Client: My target is an ABM domain-containing protein: MDAKTTFQSKEFKQKEVIMSGQQTQQTLQQRLHSTLDNPNQPFALLTTVRVKDKAAGDRLEAAMQTVVEKSRQEAGNITYHVNRDANDPTIFYFYDRWNSIDAVDFHEQTEYFKAGLVVLKEVIAEPPTTTILQIAY

My starting design is a 64-residue minibinder: DDDDDDDDKRRALLAFAIWYYQNYGNRSDDDDAEELADLIKEADGDPDSADWVRRLEKLLKKIL

Predicted complex (target, then binder):
């Protein structure tokens, strides 16, 4: 019996979190594996973040400079961009490209990624959303 | 006012906790992930309580 496979699937399906509209309990890693045919294909992520106000956005922007700089040094990162909506200073668009699913797995375990999460916790107004993108060209 | 700020802080904290649990819960040890899931469930059942807010803030400080 494959206890490891059973544990991973069972653990996240059994931890039901009831929220308005909440359906599946897939981690980003699980979503990547279910979405991308080849785990070694390049892909992009588009993450939308809304913060409380302009000051919270200024704080997030300042914190993300280090995260961007260090992320771009990762062997698996193709590019990493943090952008603010030109019309609404409370909206950010994170656009980052990766060589493989494992590249994102590595990125998510770095200390600067975790430091970014600490700031994010303090400034967001609602849950971020992430869209997995195929690179067309 | 202050009441709006407190409601916004509770909402934001819960939004972050749910998002983090959904996307990165597999990166916490089992006890922390279970406690996080339990606190989210308590917040859903008693959203006006200050108890889950304090405990959730403490847990997130630990795991982040």
């Amino acid at each position: 019996m494959d206890a490891k496979t059973t544990f991973q699937s069972k653990e996240f399906k059994q931890k039901e979190v009831i929220m308005s509209g909440q359906q599946t309990q897939q981690t980003l890693q699980q979503r990547l594996h279910s979405t991308l045919d080849n785990p070694n294909q390049p892909f992009a992520l588009l993450t939308t973040v809304r913060v409380k106000d302009k000051a919270a956005g200024d704080r997030l922007e300042a914190a993300m400079q280090t995260v961007v700089e260090k992320s771009r040094q990762e062997a698996g990162n193709i590019t990493y961009h943090v952008n603010r909506d030109a019309n609404d200073p409370t909206i950010f668009y994170f656009y980052d490209r990766w060589n493989s699913i494992d590249a994102v797995d590595f990125h998510e375990q770095t200390e600067y990624f975790k430091a970014g999460l600490v700031v994010l916790k303090e400034v967001i107004a609602e849950p971020p959303t992430t869209t997995i993108l195929q690179i067309a060209y | 006012d202050d009441d709006d700020d407190d409601d916004d802080k509770r909402r934001a904290l819960l939004a972050f906790a749910i998002w983090y649990y959904q996307n990165y819960g597999n990166r916490s040890d089992d006890d922390d992930a279970e406690e996080l899931a339990d606190l989210i469930k308590e917040a859903d059942g008693d959203p006006d309580s200050a108890d889950w807010v304090r405990r959730l803030e403490k847990l997130l400080k630990k795991i982040l």

Where do the two meet?

Consultant: Mainly along the binder's first helix. It lies against a helical part of the target that includes hydrophobic F113, L117 and L120, acidic D105 and E108, and K121. It also reaches the target's loop from I124 to P128 and a stretch from V17 to T27. Every structure and outcome here is a computed prediction, not a laboratory measurement.

Client: The first trial mutates the binder with A15I. Does that sacrifice binding strength?

Consultant: No, predicted strength improves. On helix 1, A15 touches the target's E126 and P127. Isoleucine keeps both and adds I124 and A125, while the pose shifts and binder F16 loses contact with I124. The larger side chain probably fills the space beside this loop better. The A15I design becomes the current lead.

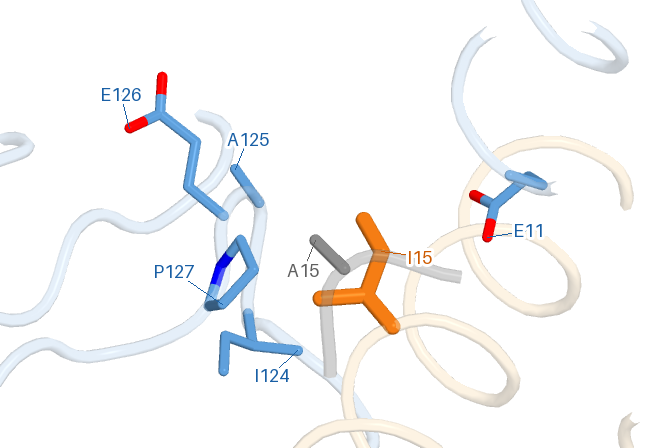
A15I near target E11, I124, A125, E126 and P127, with the old side chain gray, the new one orange and target residues blue. Only one of the repeated predictions is pictured each time, with dashes for its possible hydrogen bonds; the text follows the consensus of the predictions, so the two can differ.

Client: True or false: D30E strengthens binding to the target.

Consultant: False; predicted binding is essentially unchanged. Neither acidic side chain makes a lasting target contact from this helix 2 position, so the extra length seems to offer nothing. D30 stays.

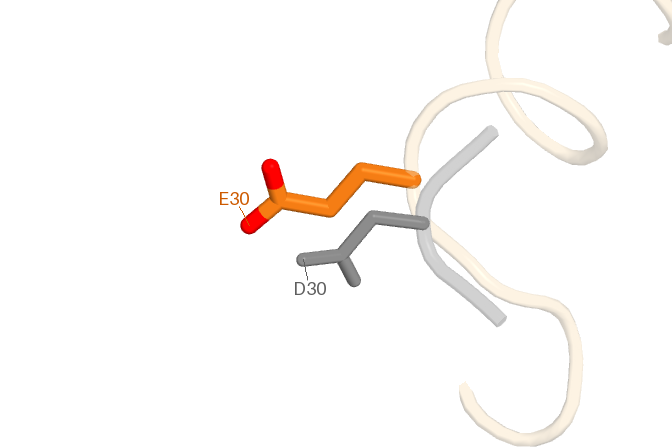
D30E, with no target residue close enough to be drawn.

Client: Can you tell me how binding shifts, if at all, with K41E?

Consultant: It doesn't shift appreciably in the prediction. K41, on helix 2, has no steady partner. Glutamate touches target I18 and the binder repositions, but that brings no clear benefit, and the mutation is left out.

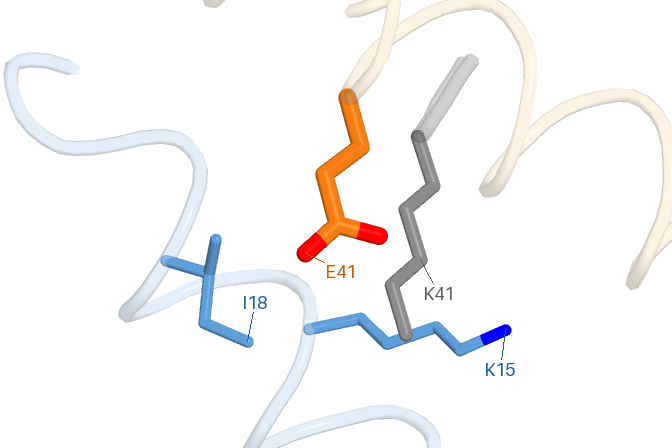
K41E with target K15 and I18.

Client: Does Y20I sacrifice binding strength?

Consultant: Yes, a great deal of predicted strength is lost. Y20, on helix 1, rests against target L117, and with isoleucine the binder cannot be placed reliably. A shorter, branched side chain may be unable to cover that leucine as the ring does. The current lead keeps Y20.

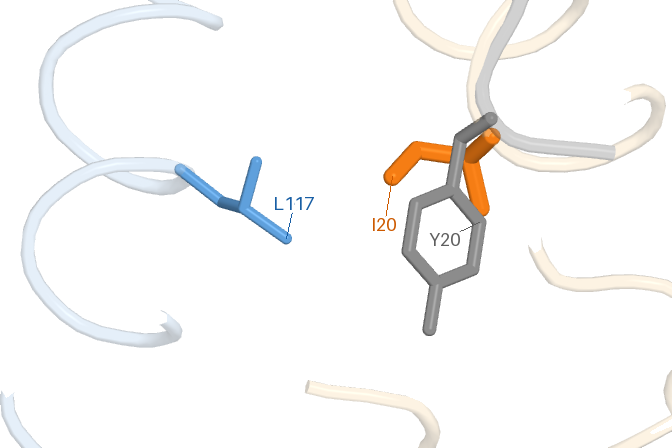
Y20I with target L117.

Client: True or false: F16M strengthens binding.

Consultant: False; modelled binding gets far weaker. In the current lead, F16 on helix 1 sits against target L117, L120 and K121. The methionine variant has no trustworthy bound arrangement. Methionine is hydrophobic too, so the patch may need the shape and rigidity of the phenyl ring. F16 stays.

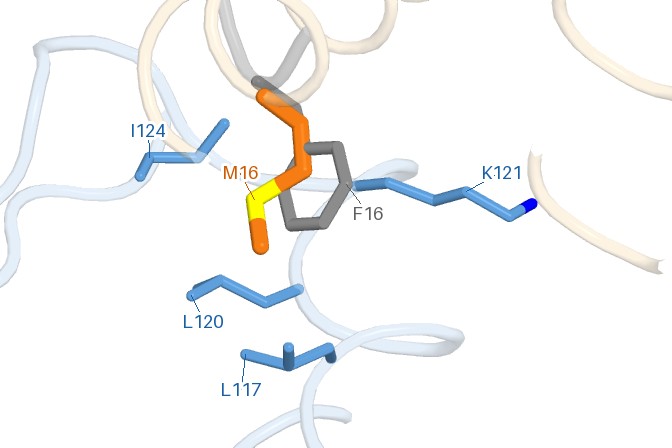
F16M with target L117, L120, K121 and I124.

Client: How does binding shift, if at all, with L64A?

Consultant: It is predicted to shift sharply downward. L64, at the binder's tail, covers target L117, V118 and K121, whereas alanine only grazes K114. Binder Y24 gains a hydrogen bond to target E108 but leaves F113, and binder N23 loses its backbone hydrogen bond with target L28. The leucine, which is retained, seems to steady the wider interface.

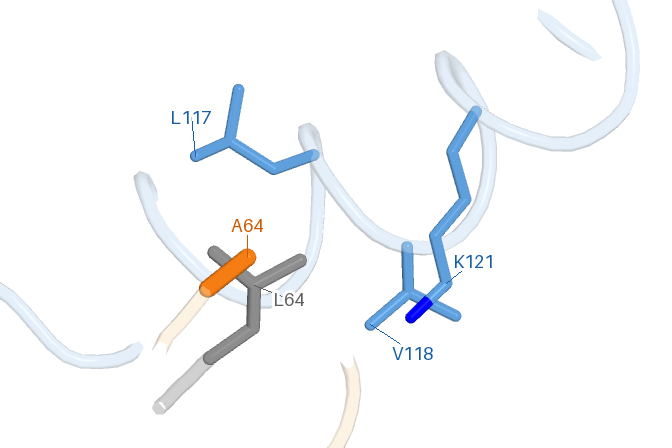
L64A with target L117, V118 and K121.

Client: Does L60V sacrifice binding strength?

Consultant: Yes, predicted strength is sacrificed. Both leucine and valine contact target K121 from helix 3, so the contacts don't explain the loss. Valine's shorter reach or lower preference for helices might contribute. L60 stays.

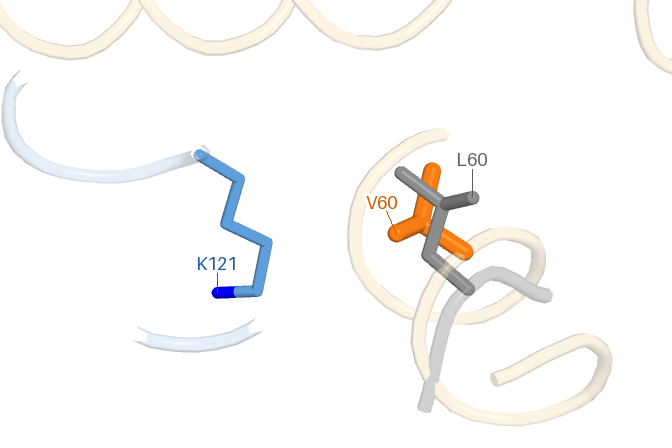
L60V with target K121.

Client: True or false: N23L strengthens binding.

Consultant: False; binding is expected to be far weaker. N23, on helix 1, shares a backbone-to-backbone hydrogen bond with target L28, and the leucine variant finds no convincing placement. Leucine has the same backbone groups, so that bond alone doesn't explain the result. Perhaps asparagine suits the local geometry that permits it. N23 is kept.

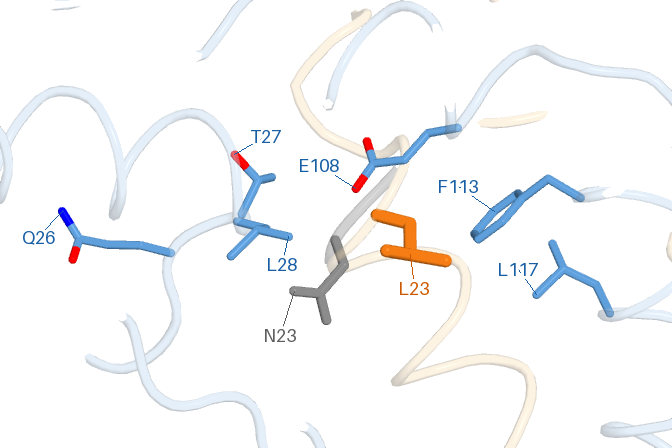
N23L with target Q26, T27, L28, E108, F113 and L117.

Client: Could you tell me whether binding shifts with D44F?

Consultant: Computed binding stays about level. D44, on helix 2, has no consistent contact, while phenylalanine lies against target K15 and M19. These added contacts bring no evident advantage, and the current lead is unchanged.

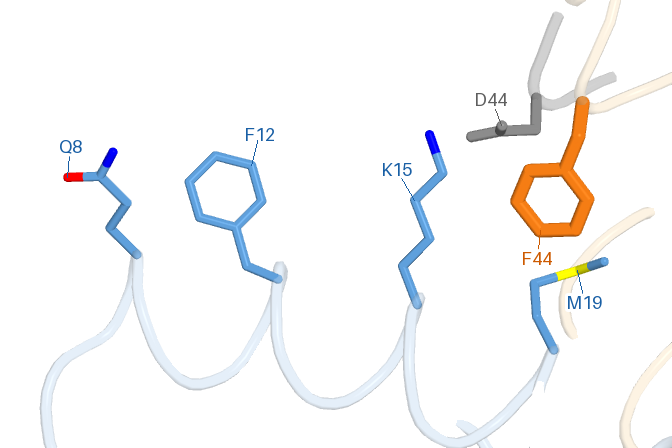
D44F with target Q8, F12, K15 and M19.

Client: Does D44R sacrifice binding strength?

Consultant: No, predicted strength improves. Where aspartate has no steady partner, arginine touches target I18 and hydrogen-bonds to its backbone, and the pose adjusts. Phenylalanine also removes the negative charge without helping, so the gain plausibly comes from arginine's reach and ability to donate hydrogen bonds. The current lead is now A15I+D44R.

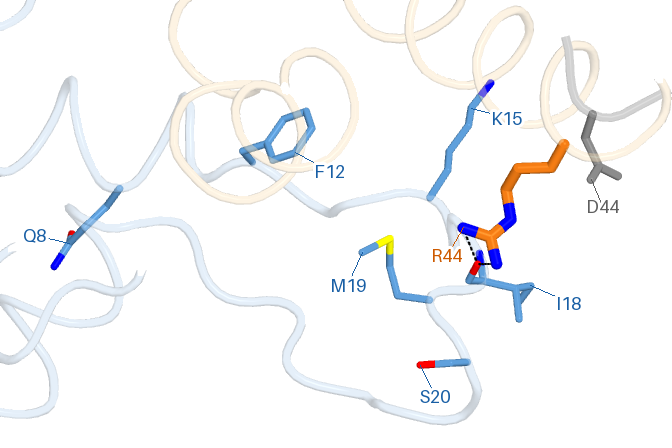
D44R with target Q8, F12, K15, I18, M19 and S20.

Client: True or false: Y24F strengthens binding.

Consultant: False; modelled binding is essentially unchanged. The pose moves, but either ring on helix 1 meets target E108 and F113, suggesting that the hydroxyl contributes little. Y24 remains.

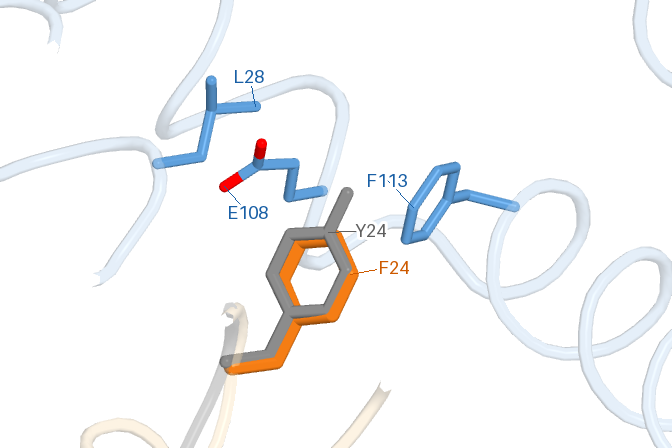
Y24F with target L28, E108 and F113.

Client: How does binding shift, if at all, with the F16Y variant?

Consultant: It shifts steeply downward in the prediction. Tyrosine keeps phenylalanine's contacts with target L120 and K121 and adds I124, but trades packing against L117 for a hydrogen bond to its backbone. Binder I15 loses target I124, while binder W19 gains contact with P127 and a hydrogen bond to the P128 backbone. Fitting a polar hydroxyl into this hydrophobic patch probably costs more than the new bonds return. F16 stays.

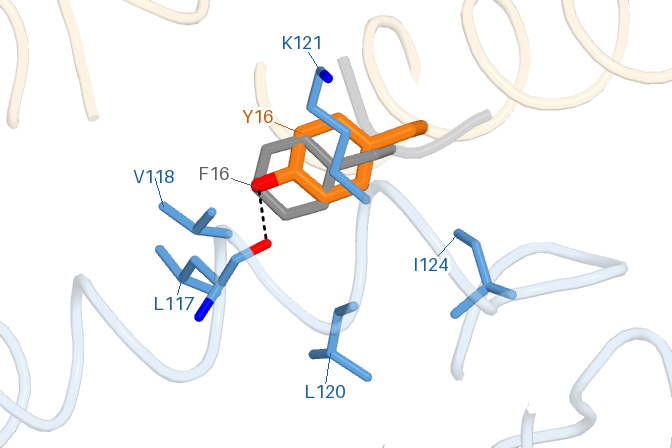
F16Y with target L117, V118, L120, K121 and I124.

Client: Does Q22L sacrifice binding strength?

Consultant: Yes, predicted strength drops. The binder's Q22, on helix 1, makes a backbone-involving hydrogen bond with target Q14. Leucine loses it and touches target Q25 instead. This glutamine-rich stretch of the target seems to prefer a polar neighbour, and the binder keeps its glutamine.

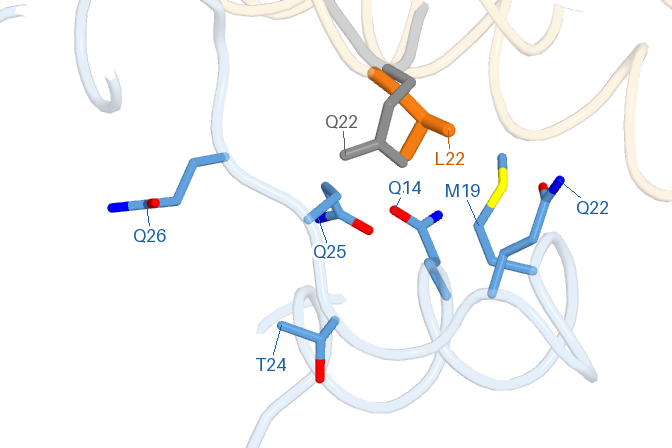
Binder mutation Q22L with target Q14, M19, Q22, T24, Q25 and Q26.

Client: True or false: I15W strengthens binding.

Consultant: False; computed binding gets far weaker. Tryptophan retains target E126 and P127 but loses I124. The binder resettles, with its F16 reaching target I124, its W19 reaching P127 and its Q22 reaching Q25. Since isoleucine beats both alanine and tryptophan, the space by the loop appears to suit a medium-sized side chain. I15 is carried forward.

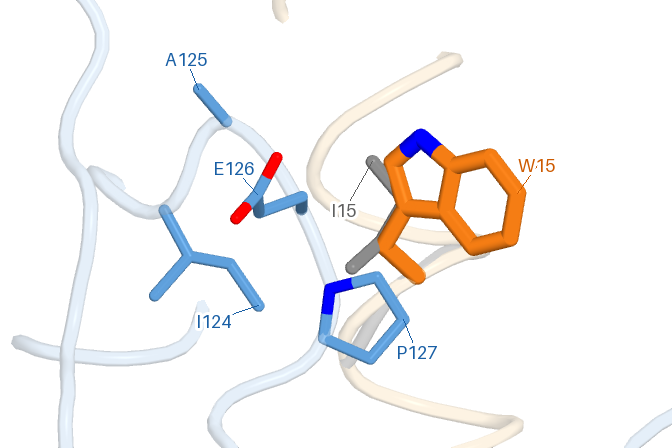
I15W with target I124, A125, E126 and P127.

Client: Can you tell me how binding shifts, if at all, with Y21T?

Consultant: No real shift is predicted. Y21, on helix 1, touches target F12 and V17 and hydrogen-bonds to the K15 backbone. Threonine holds none of these, though binder Q22 picks up target Q25. The tyrosine's contacts may be dispensable, or their loss may be offset. The current lead stands.

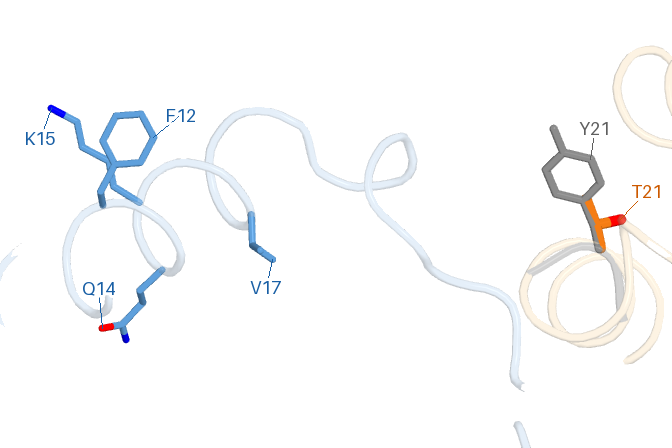
Y21T with target F12, Q14, K15 and V17.

Client: Does R27Y sacrifice binding strength?

Consultant: No, modelled strength improves. R27, on helix 1, forms salt bridges with target D105 and E108 and lies against E108 and Q109. Tyrosine hydrogen-bonds to both acids and nestles against D105 as well as E108 and Q109. A rigid ring with a polar tip may serve better here than a flexible, charged chain. R27Y joins the current lead.

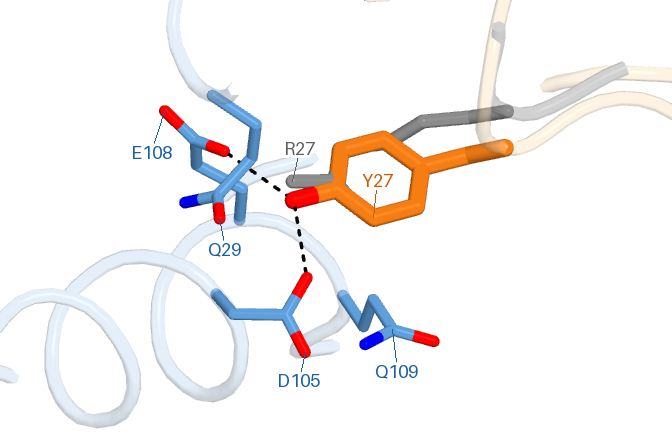
R27Y with target Q29, D105, E108 and Q109.

Client: Which design is best overall?

Consultant: A15I+R27Y+D44R, which is predicted to bind far better than the start and has a confidently modelled interface. Its sequence is: DDDDDDDDKRRALLIFAIWYYQNYGNYSDDDDAEELADLIKEARGDPDSADWVRRLEKLLKKIL

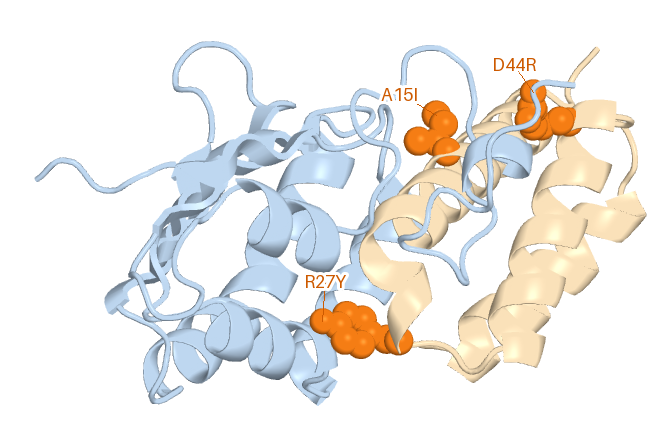
The final complex, with the target pale blue, the binder pale orange and the side chains of A15I+R27Y+D44R as orange spheres.

Client: What does this target want from a binder?

Consultant: The predictions favor well-fitted hydrophobic cover over target L117, V118, L120 and K121. On the binder, that means phenylalanine at 16, tyrosine at 20 and leucines at 60 and 64. Binder L13 and W19 also touch this patch, though no trial tests them. Beside the target's I124 to P127 loop, they favor a medium hydrophobic residue, isoleucine, at 15.

Around that core, they favor polar binder residues: asparagine at 23, glutamine at 22, and tyrosine at 27 facing target D105 and E108. Arginine is preferred at 44, although its contact with target I18 does not persist in the final model, so its role is less certain. Binder positions 21, 24, 30 and 41 tolerate the mutations tried, with position 24 tested only as an aromatic.

The predictions argue against shortening binder residues 20, 60 or 64, putting methionine or tyrosine at 16, crowding 15 with tryptophan, or placing leucine at 22 or 23. Throughout, the fit of a side chain appears to matter more than simply adding contacts.